# Nanobody mutants against a DUF86 domain-containing protein

The target is a DUF86 domain-containing protein from Promicromonosporaceae.

Target sequence: MTPRTGRLLRDLVDHADAASRLVSRGRTAYDADEMLRYAGEDLLIRLGEAVARIDRDDSSFVDQHPDLGLRRLKDARNLVAHGYDVVDPAIVWTILERHLPMVADRVRRLLDGPARPGGA

Starting nanobody, numbered sequentially along the chain: EVQLVESGGGLVQAGGSLRLSCAASGFIDSDLQMGWYRQAPGKQRVVVASILVFDYTKYANSVKGRFTISRDNAKNTVYLQMNSLKPEDTAVYYCARRSQYRGRLYRSWGQGTQVTVSS

Predicted starting complex, target first:
Amino acid sequence: MTPRTGRLLRDLVDHADAASRLVSRGRTAYDADEMLRYAGEDLLIRLGEAVARIDRDDSSFVDQHPDLGLRRLKDARNLVAHGYDVVDPAIVWTILERHLPMVADRVRRLLDGPARPGGA
Amino acid sequence: EVQLVESGGGLVQAGGSLRLSCAASGFIDSDLQMGWYRQAPGKQRVVVASILVFDYTKYANSVKGRFTISRDNAKNTVYLQMNSLKPEDTAVYYCARRSQYRGRLYRSWGQGTQVTVSS
Repeated sequence: MTPRTGRLLRDLVDHADAASRLVSRGRTAYDADEMLRYAGEDLLIRLGEAVARIDRDDSSFVDQHPDLGLRRLKDARNLVAHGYDVVDPAIVWTILERHLPMVADRVRRLLDGPARPGGA
Repeated sequence: EVQLVESGGGLVQAGGSLRLSCAASGFIDSDLQMGWYRQAPGKQRVVVASILVFDYTKYANSVKGRFTISRDNAKNTVYLQMNSLKPEDTAVYYCARRSQYRGRLYRSWGQGTQVTVSS
């Protein structure tokens, strides 16, 4: 993993943390406030763009780590950003609330590296 | 550039089942949305079922609980399992796909397959 790929993955985690704060406001608040829905869409676009930059800069990385789910985020961004039919707000919420935490946890584990026994 | 081939249509009695298949070929980086549409005589083509990113599925209210959309990635094929068929389900069924290849976006349709449900 290149240092640039590592920085882009940390950016992705930062966006995922912001999405977690958004989701913590609850579905009722999200449904009632169009600004929260705009924020959710923007975060999804930023997450997918981080993956797109990794694909451009380190094209083998995404393919070498298919279990991270990075390509699924890029595809989700393309669905939202390119105006394919009216995007159901429920799908954006489901991605941010249910799927994104799993992707972020996997990316965090990769960035932390394999555990070593203490003091060796 | 994506080519779609539908199969599995036919004549069936009310209460019966059919499974439609939609095989795709061509150059695809990713599929963003795949779905089944139908057009009854004299009516508009309408969405029946869709499968989107993260395997998110949507169904028309008229088919919920009776129809199931699924995907086999190894065969690049999308299915529509249609159970408890009614005469109102009689239509030409079309497979549609929204795909991305080399940064370009494509929407492709199959030629349609006839489903006829007799009372």

All structures and binding outcomes here are computed predictions, and none comes from an experiment.

1. The model suggests that tyrosine in place of the binder's Gln33, with valines in place of Phe54 and Tyr56, leaves affinity lower than at the start. In CDR2, Phe54 originally lies against the target's Arg72, Leu73, Ile95 and His99, and Tyr56 against its Ile91 and Thr94, while Gln33 in CDR1 only grazes target Asp85. The mutant has no reliable pose. Losing two rings may be the cause, but the three mutations cannot be separated.

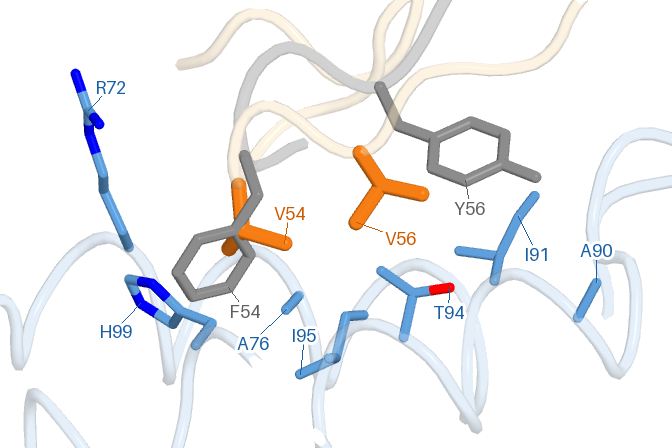
Valines in place of Phe54 and Tyr56 near target Arg72, Ile91 and Ile95, with old side chains gray, new ones orange and target residues blue. Throughout, dashed lines are the polar contacts of just the one model drawn; the text follows the consensus of the predictions, so the two can differ.

2. If isoleucine is introduced in place of Tyr56, the predicted verdict for binding is improvement. Ile56 keeps the contacts with target Ile91 and Thr94 and adds Ile95 and His99, so a branched aliphatic chain seems to fit this helical surface better than a flat ring. The gain comes despite lost contacts from binder Leu52, Arg98 and Gln100 to target Ile91, Tyr84 and Asn78, respectively. This mutant becomes the working design.

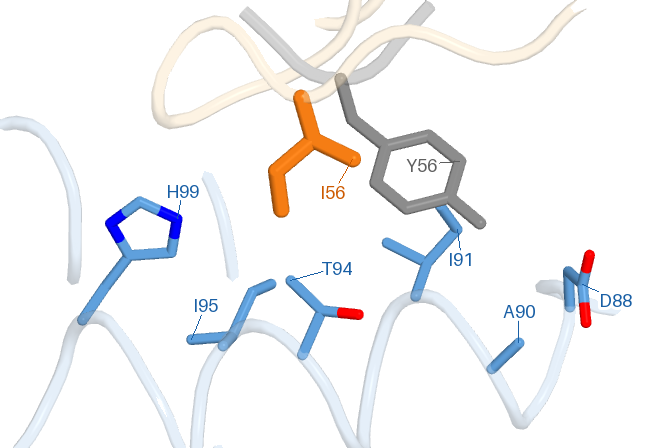
Isoleucine in place of Tyr56, with target Ile91, Thr94, Ile95 and His99.

3. Tyrosine in place of Leu32 and threonine in place of Leu105 are expected to leave binding on par with the working design. In CDR1, Tyr32 retains leucine's contacts with target Asp75, Asn78 and Leu79 and also reaches His82, which either residue at CDR3 position 105 meets. Binder Leu52 and Val53 gain packing too, yet the added contacts bring no evident benefit. Neither mutation is kept.

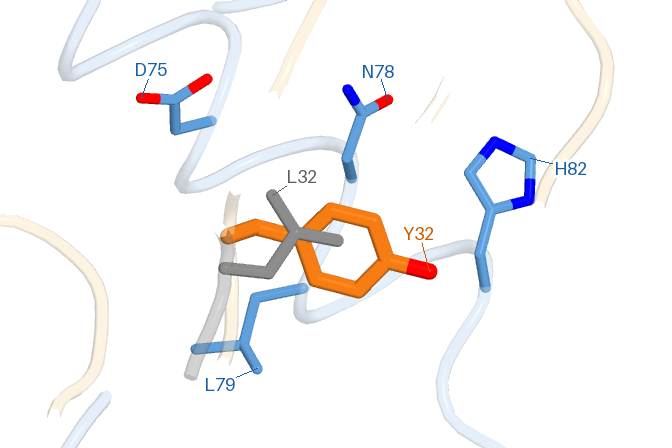
Tyrosine in place of Leu32, with target Asp75, Asn78, Leu79 and His82.

4. Introduced alone, threonine in place of Leu105 is a neutral change for predicted binding. The shorter side chain only brushes target His82, while binder Gln100 gains packing and a hydrogen bond with target Asn78. These shifts may offset each other, and the working design stays as it is.

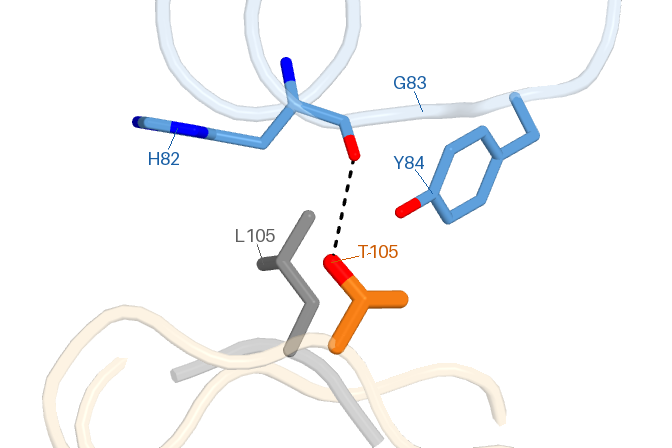
Threonine in place of Leu105, with target His82, Gly83 and Tyr84.

5. The computed effect on binding of tyrosine in place of Leu52, together with threonine in place of Leu105, is an improvement. Leu52 in CDR2 hardly reaches target Leu79 and Ile91, whereas the larger ring rests on both. Binder Phe54 adds target Val103, and Thr105 and Gln100 behave as in the previous mutant. Since Thr105 alone is neutral, Tyr52 probably supplies the gain by covering more hydrophobic surface. Both mutations are carried forward.

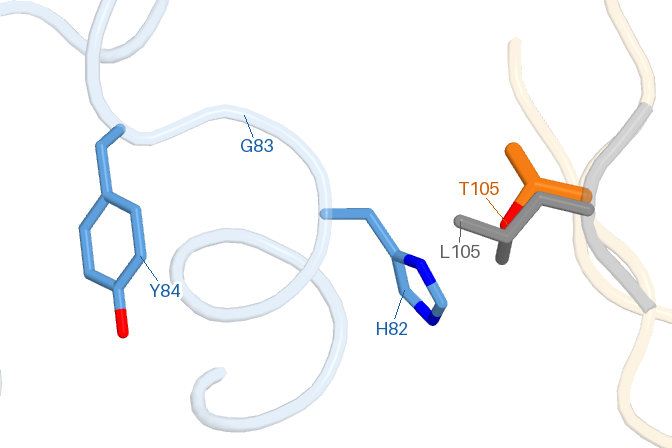
Threonine in place of Leu105, one of this mutant's two mutations, with target His82, Gly83 and Tyr84.

6. The model suggests that glutamate in place of Phe54 leaves affinity far lower than before. The phenyl ring sits among target Arg72, Leu73, Ile95, His99 and Val103, and without it the binder cannot be placed with confidence. Burying a carboxylate among these largely nonpolar neighbors likely costs more than pairing with Arg72 could repay. Phe54 stays.

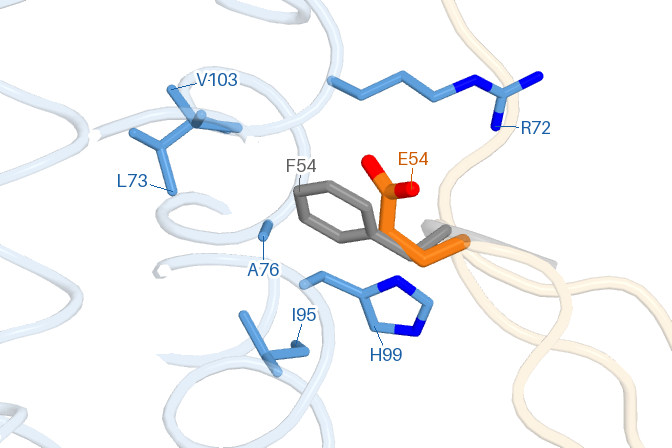
Glutamate in place of Phe54, with target Arg72, Leu73, Ile95, His99 and Val103.

7. If histidine is introduced in place of Phe54, the predicted verdict is severe impairment. No dependable pose remains to show contact with the ring's five target partners. Histidine is aromatic but smaller and more polar, which suggests that the site needs hydrophobic bulk as well as a flat shape. The mutation is dropped.

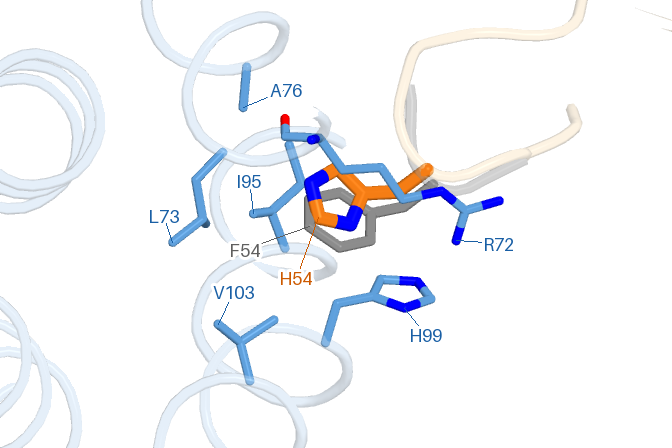
Histidine in place of Phe54, with target Arg72, Leu73, Ile95, His99 and Val103.

8. Methionine in place of Val53 and tyrosine in place of Ile56 are expected to make the binder far inferior to the working design. Val53 normally sits against target Asp75 and Ala76, where a longer chain may not fit, and Tyr56 undoes an earlier gain. The complex is too uncertain to apportion the loss, and neither mutation is kept.

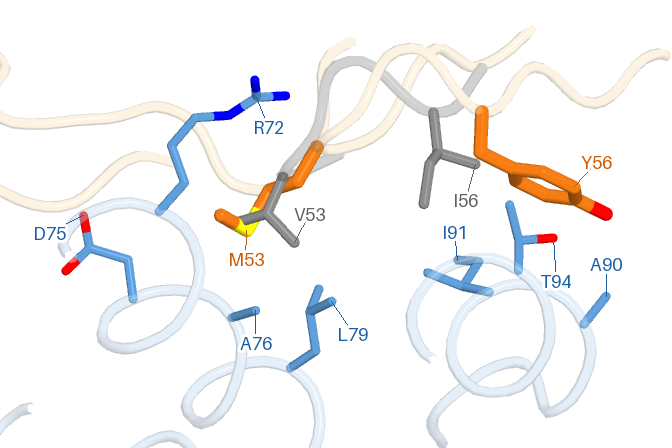
Methionine in place of Val53 and tyrosine in place of Ile56, with target Asp75, Ala76, Ile91 and Thr94.

9. Introduced together, arginine in place of Ser30, alanine in place of Tyr52 and aspartate in place of Phe54 are a large setback for predicted binding. They remove the CDR1 serine that hydrogen-bonds to target Asp75 and two rings that cover hydrophobic target surface. No credible pose emerges, and any of the three could be responsible. The working design is unchanged.

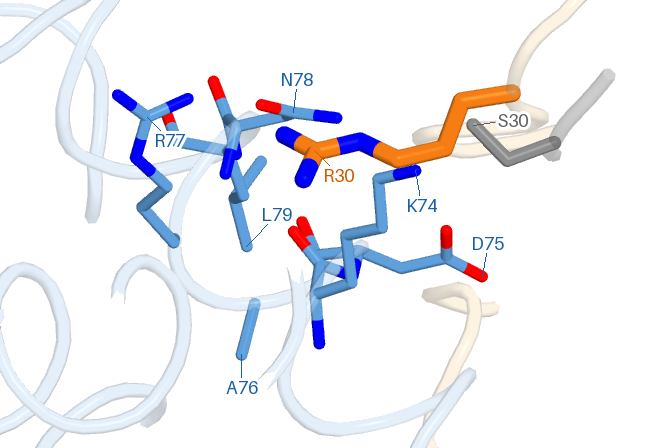
Arginine in place of Ser30, laid onto the earlier design's pose, with target Lys74, Asp75 and Asn78.

10. The computed effect of arginine in place of Phe54 and glutamate in place of Asp55 is a large reduction in binding. Asp55 only skims target Arg72, so the lost ring and a new positive charge near that arginine are plausible causes. With paired mutations and no reliable pose, this remains an inference. Both are discarded.

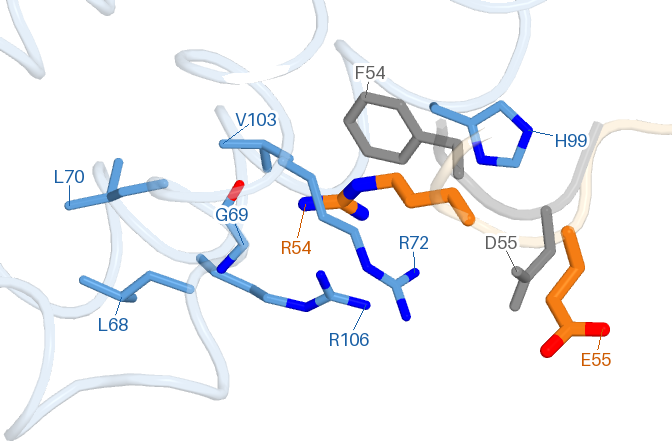
Arginine in place of Phe54 and glutamate in place of Asp55, laid onto the earlier design's pose, with target Arg72, His99 and Val103.

11. The model suggests that threonine in place of Ile28, tyrosine in place of Leu32 and aspartate in place of Gly103 leave affinity higher than before. In this background Leu32 meets only target Asn78, while Tyr32 spans Asp75, Asn78 and Leu79. Binder positions 28 in CDR1 and 103 in CDR3 make no lasting target contact before or after. The ring is the visible difference, but it gave no gain in mutant 3 and is not isolated here, so the credit belongs to the set. All three join the working design.

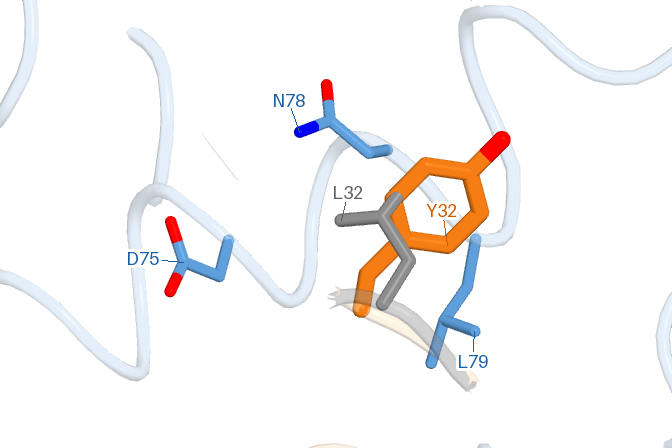
Tyrosine in place of Leu32, with target Asp75, Asn78 and Leu79.

12. If glycine is introduced in place of Phe54, the predicted verdict is a severe loss of binding. Glycine offers nothing to fill the space among target Leu73, Ile95 and Val103, and it may also loosen CDR2. The binder's placement becomes uncertain, and Phe54 is retained.

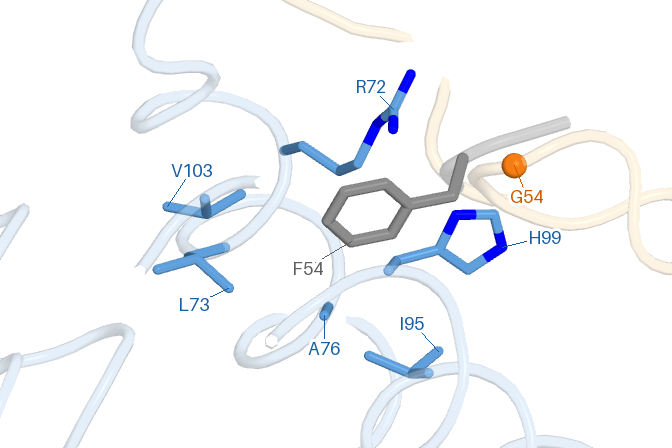
Glycine in place of Phe54, with target Arg72, Leu73, Ile95, His99 and Val103.

13. Tyrosine in place of Ser30 is expected to make binding much poorer than in the working design. The hydrogen bond to target Asp75 disappears, and the ring makes only glancing contact with target Lys74. Binder Tyr32 picks up target His82 without making up the loss. A short hydroxyl side chain apparently suits the distance to Asp75, and Ser30 stays.

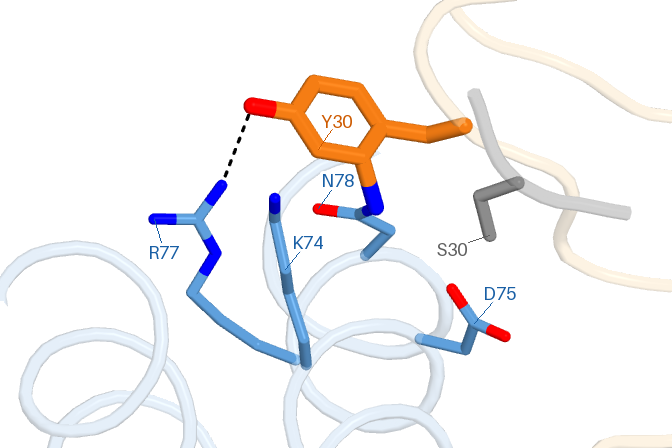
Tyrosine in place of Ser30, with target Lys74, Asp75, Arg77 and Asn78.

14. Introduced into CDR3, tyrosine in place of Gln100 and glutamine in place of Thr105 are a setback for predicted binding. Tyr100 settles against target Asn78, which Gln100 only grazes. Gln105, however, trades packing on target His82 for faint contacts with Asn78, Gly83, Tyr84 and Asp85. The contacts do not settle which mutation is at fault, and neither is kept.

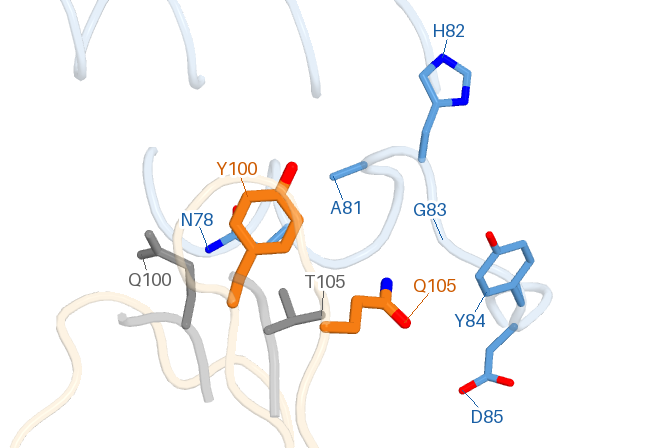
Tyrosine in place of Gln100 and glutamine in place of Thr105, with target Asn78, His82, Tyr84 and Asp85.

15. The computed effect on binding of leucine in place of Thr105 is neutral. Leucine holds target His82 and adds Asn78 to no clear advantage, in agreement with the reverse exchange in mutant 4. The working design keeps Thr105.

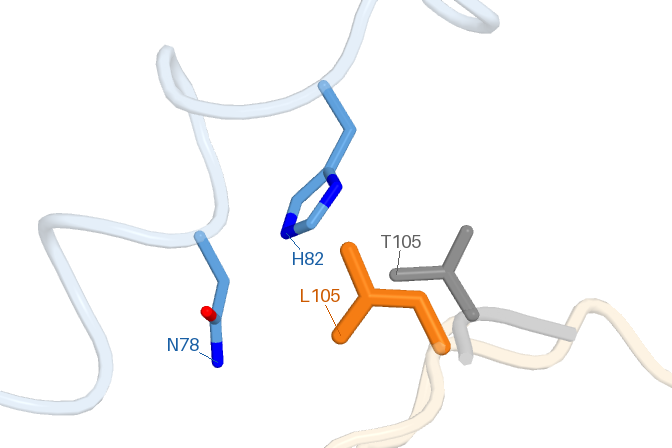
Leucine in place of Thr105, with target Asn78 and His82.

16. The model suggests that alanine in place of Tyr32, leucine in place of Tyr52 and phenylalanine in place of Ile56 leave affinity far lower. Both rings that cover target Leu79 are removed, and a ring returns where isoleucine was preferred to tyrosine. Each may contribute, but there is no trustworthy pose to inspect. The mutant is set aside.

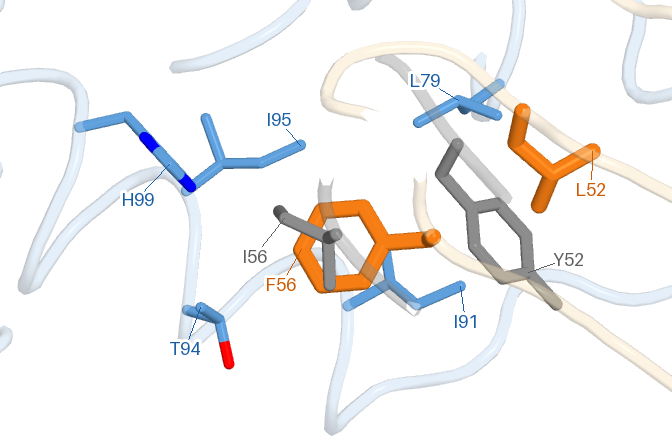
Leucine in place of Tyr52 and phenylalanine in place of Ile56, with target Leu79, Ile91, Thr94 and Ile95.

17. If glutamines are introduced in place of Val53 and Ile56, with asparagine in place of Phe54, the predicted verdict is severe impairment. Three nonpolar side chains that cover target Leu73, Ala76, Ile91 and Ile95 become amides, and no convincing complex results. Polar groups probably pay too much to shed water against this surface. None is carried forward.

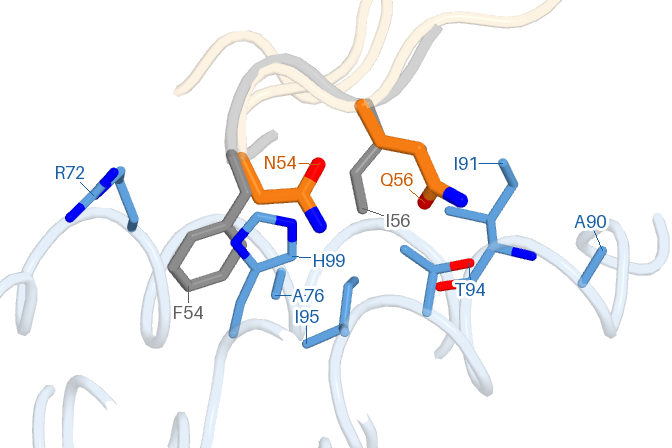
Asparagine in place of Phe54 and glutamine in place of Ile56, laid onto the earlier design's pose, with target Arg72, Ile91, Ile95 and His99.

The best design overall is mutant 11, which is predicted to bind far better than the starting nanobody. It differs from the start by Thr28, Tyr32, Tyr52, Ile56, Asp103 and Thr105.

Final sequence: EVQLVESGGGLVQAGGSLRLSCAASGFTDSDYQMGWYRQAPGKQRVVVASIYVFDITKYANSVKGRFTISRDNAKNTVYLQMNSLKPEDTAVYYCARRSQYRDRTYRSWGQGTQVTVSS

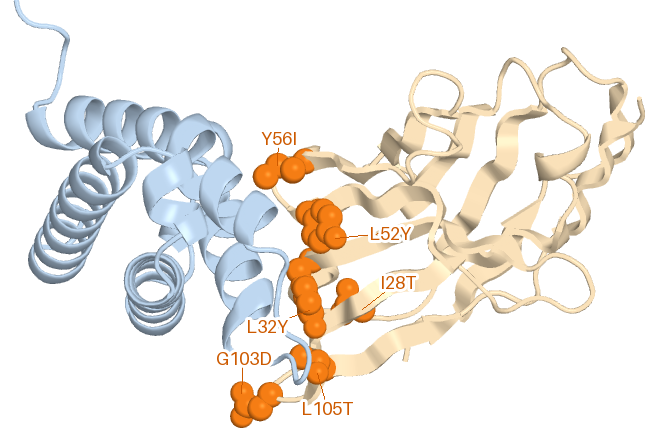
The whole final complex, with the target pale blue, the binder pale orange and side chains that differ from the start as orange spheres.

The predictions favor a binder whose CDR2 lays hydrophobic side chains across the target's helices. Phe54 is central, sitting among target Arg72, Leu73, Ile95, His99 and Val103. Beside it, the preferred residues are isoleucine at 56, against target Ile91, Thr94, Ile95 and His99, and tyrosine at 52, bridging target Leu79 and Ile91. Val53 lies on target Asp75 and Ala76 and is worth keeping, though it is never varied alone.

Around this core, the predictions favor a small hydrogen-bonding serine at binder position 30 for target Asp75. Tyr32 covers target Asp75, Asn78 and Leu79, but its benefit appears only in the design that also gains Thr28 and Asp103. Binder Lys58 forms a salt bridge with target Asp88 whose value is untested, and position 105 accepts threonine or leucine beside target His82. The changes to avoid are charged, polar or very small residues at 54, a bulky ring at 30, a return to tyrosine at 56, and polar replacement of the CDR2 hydrophobic patch as a whole.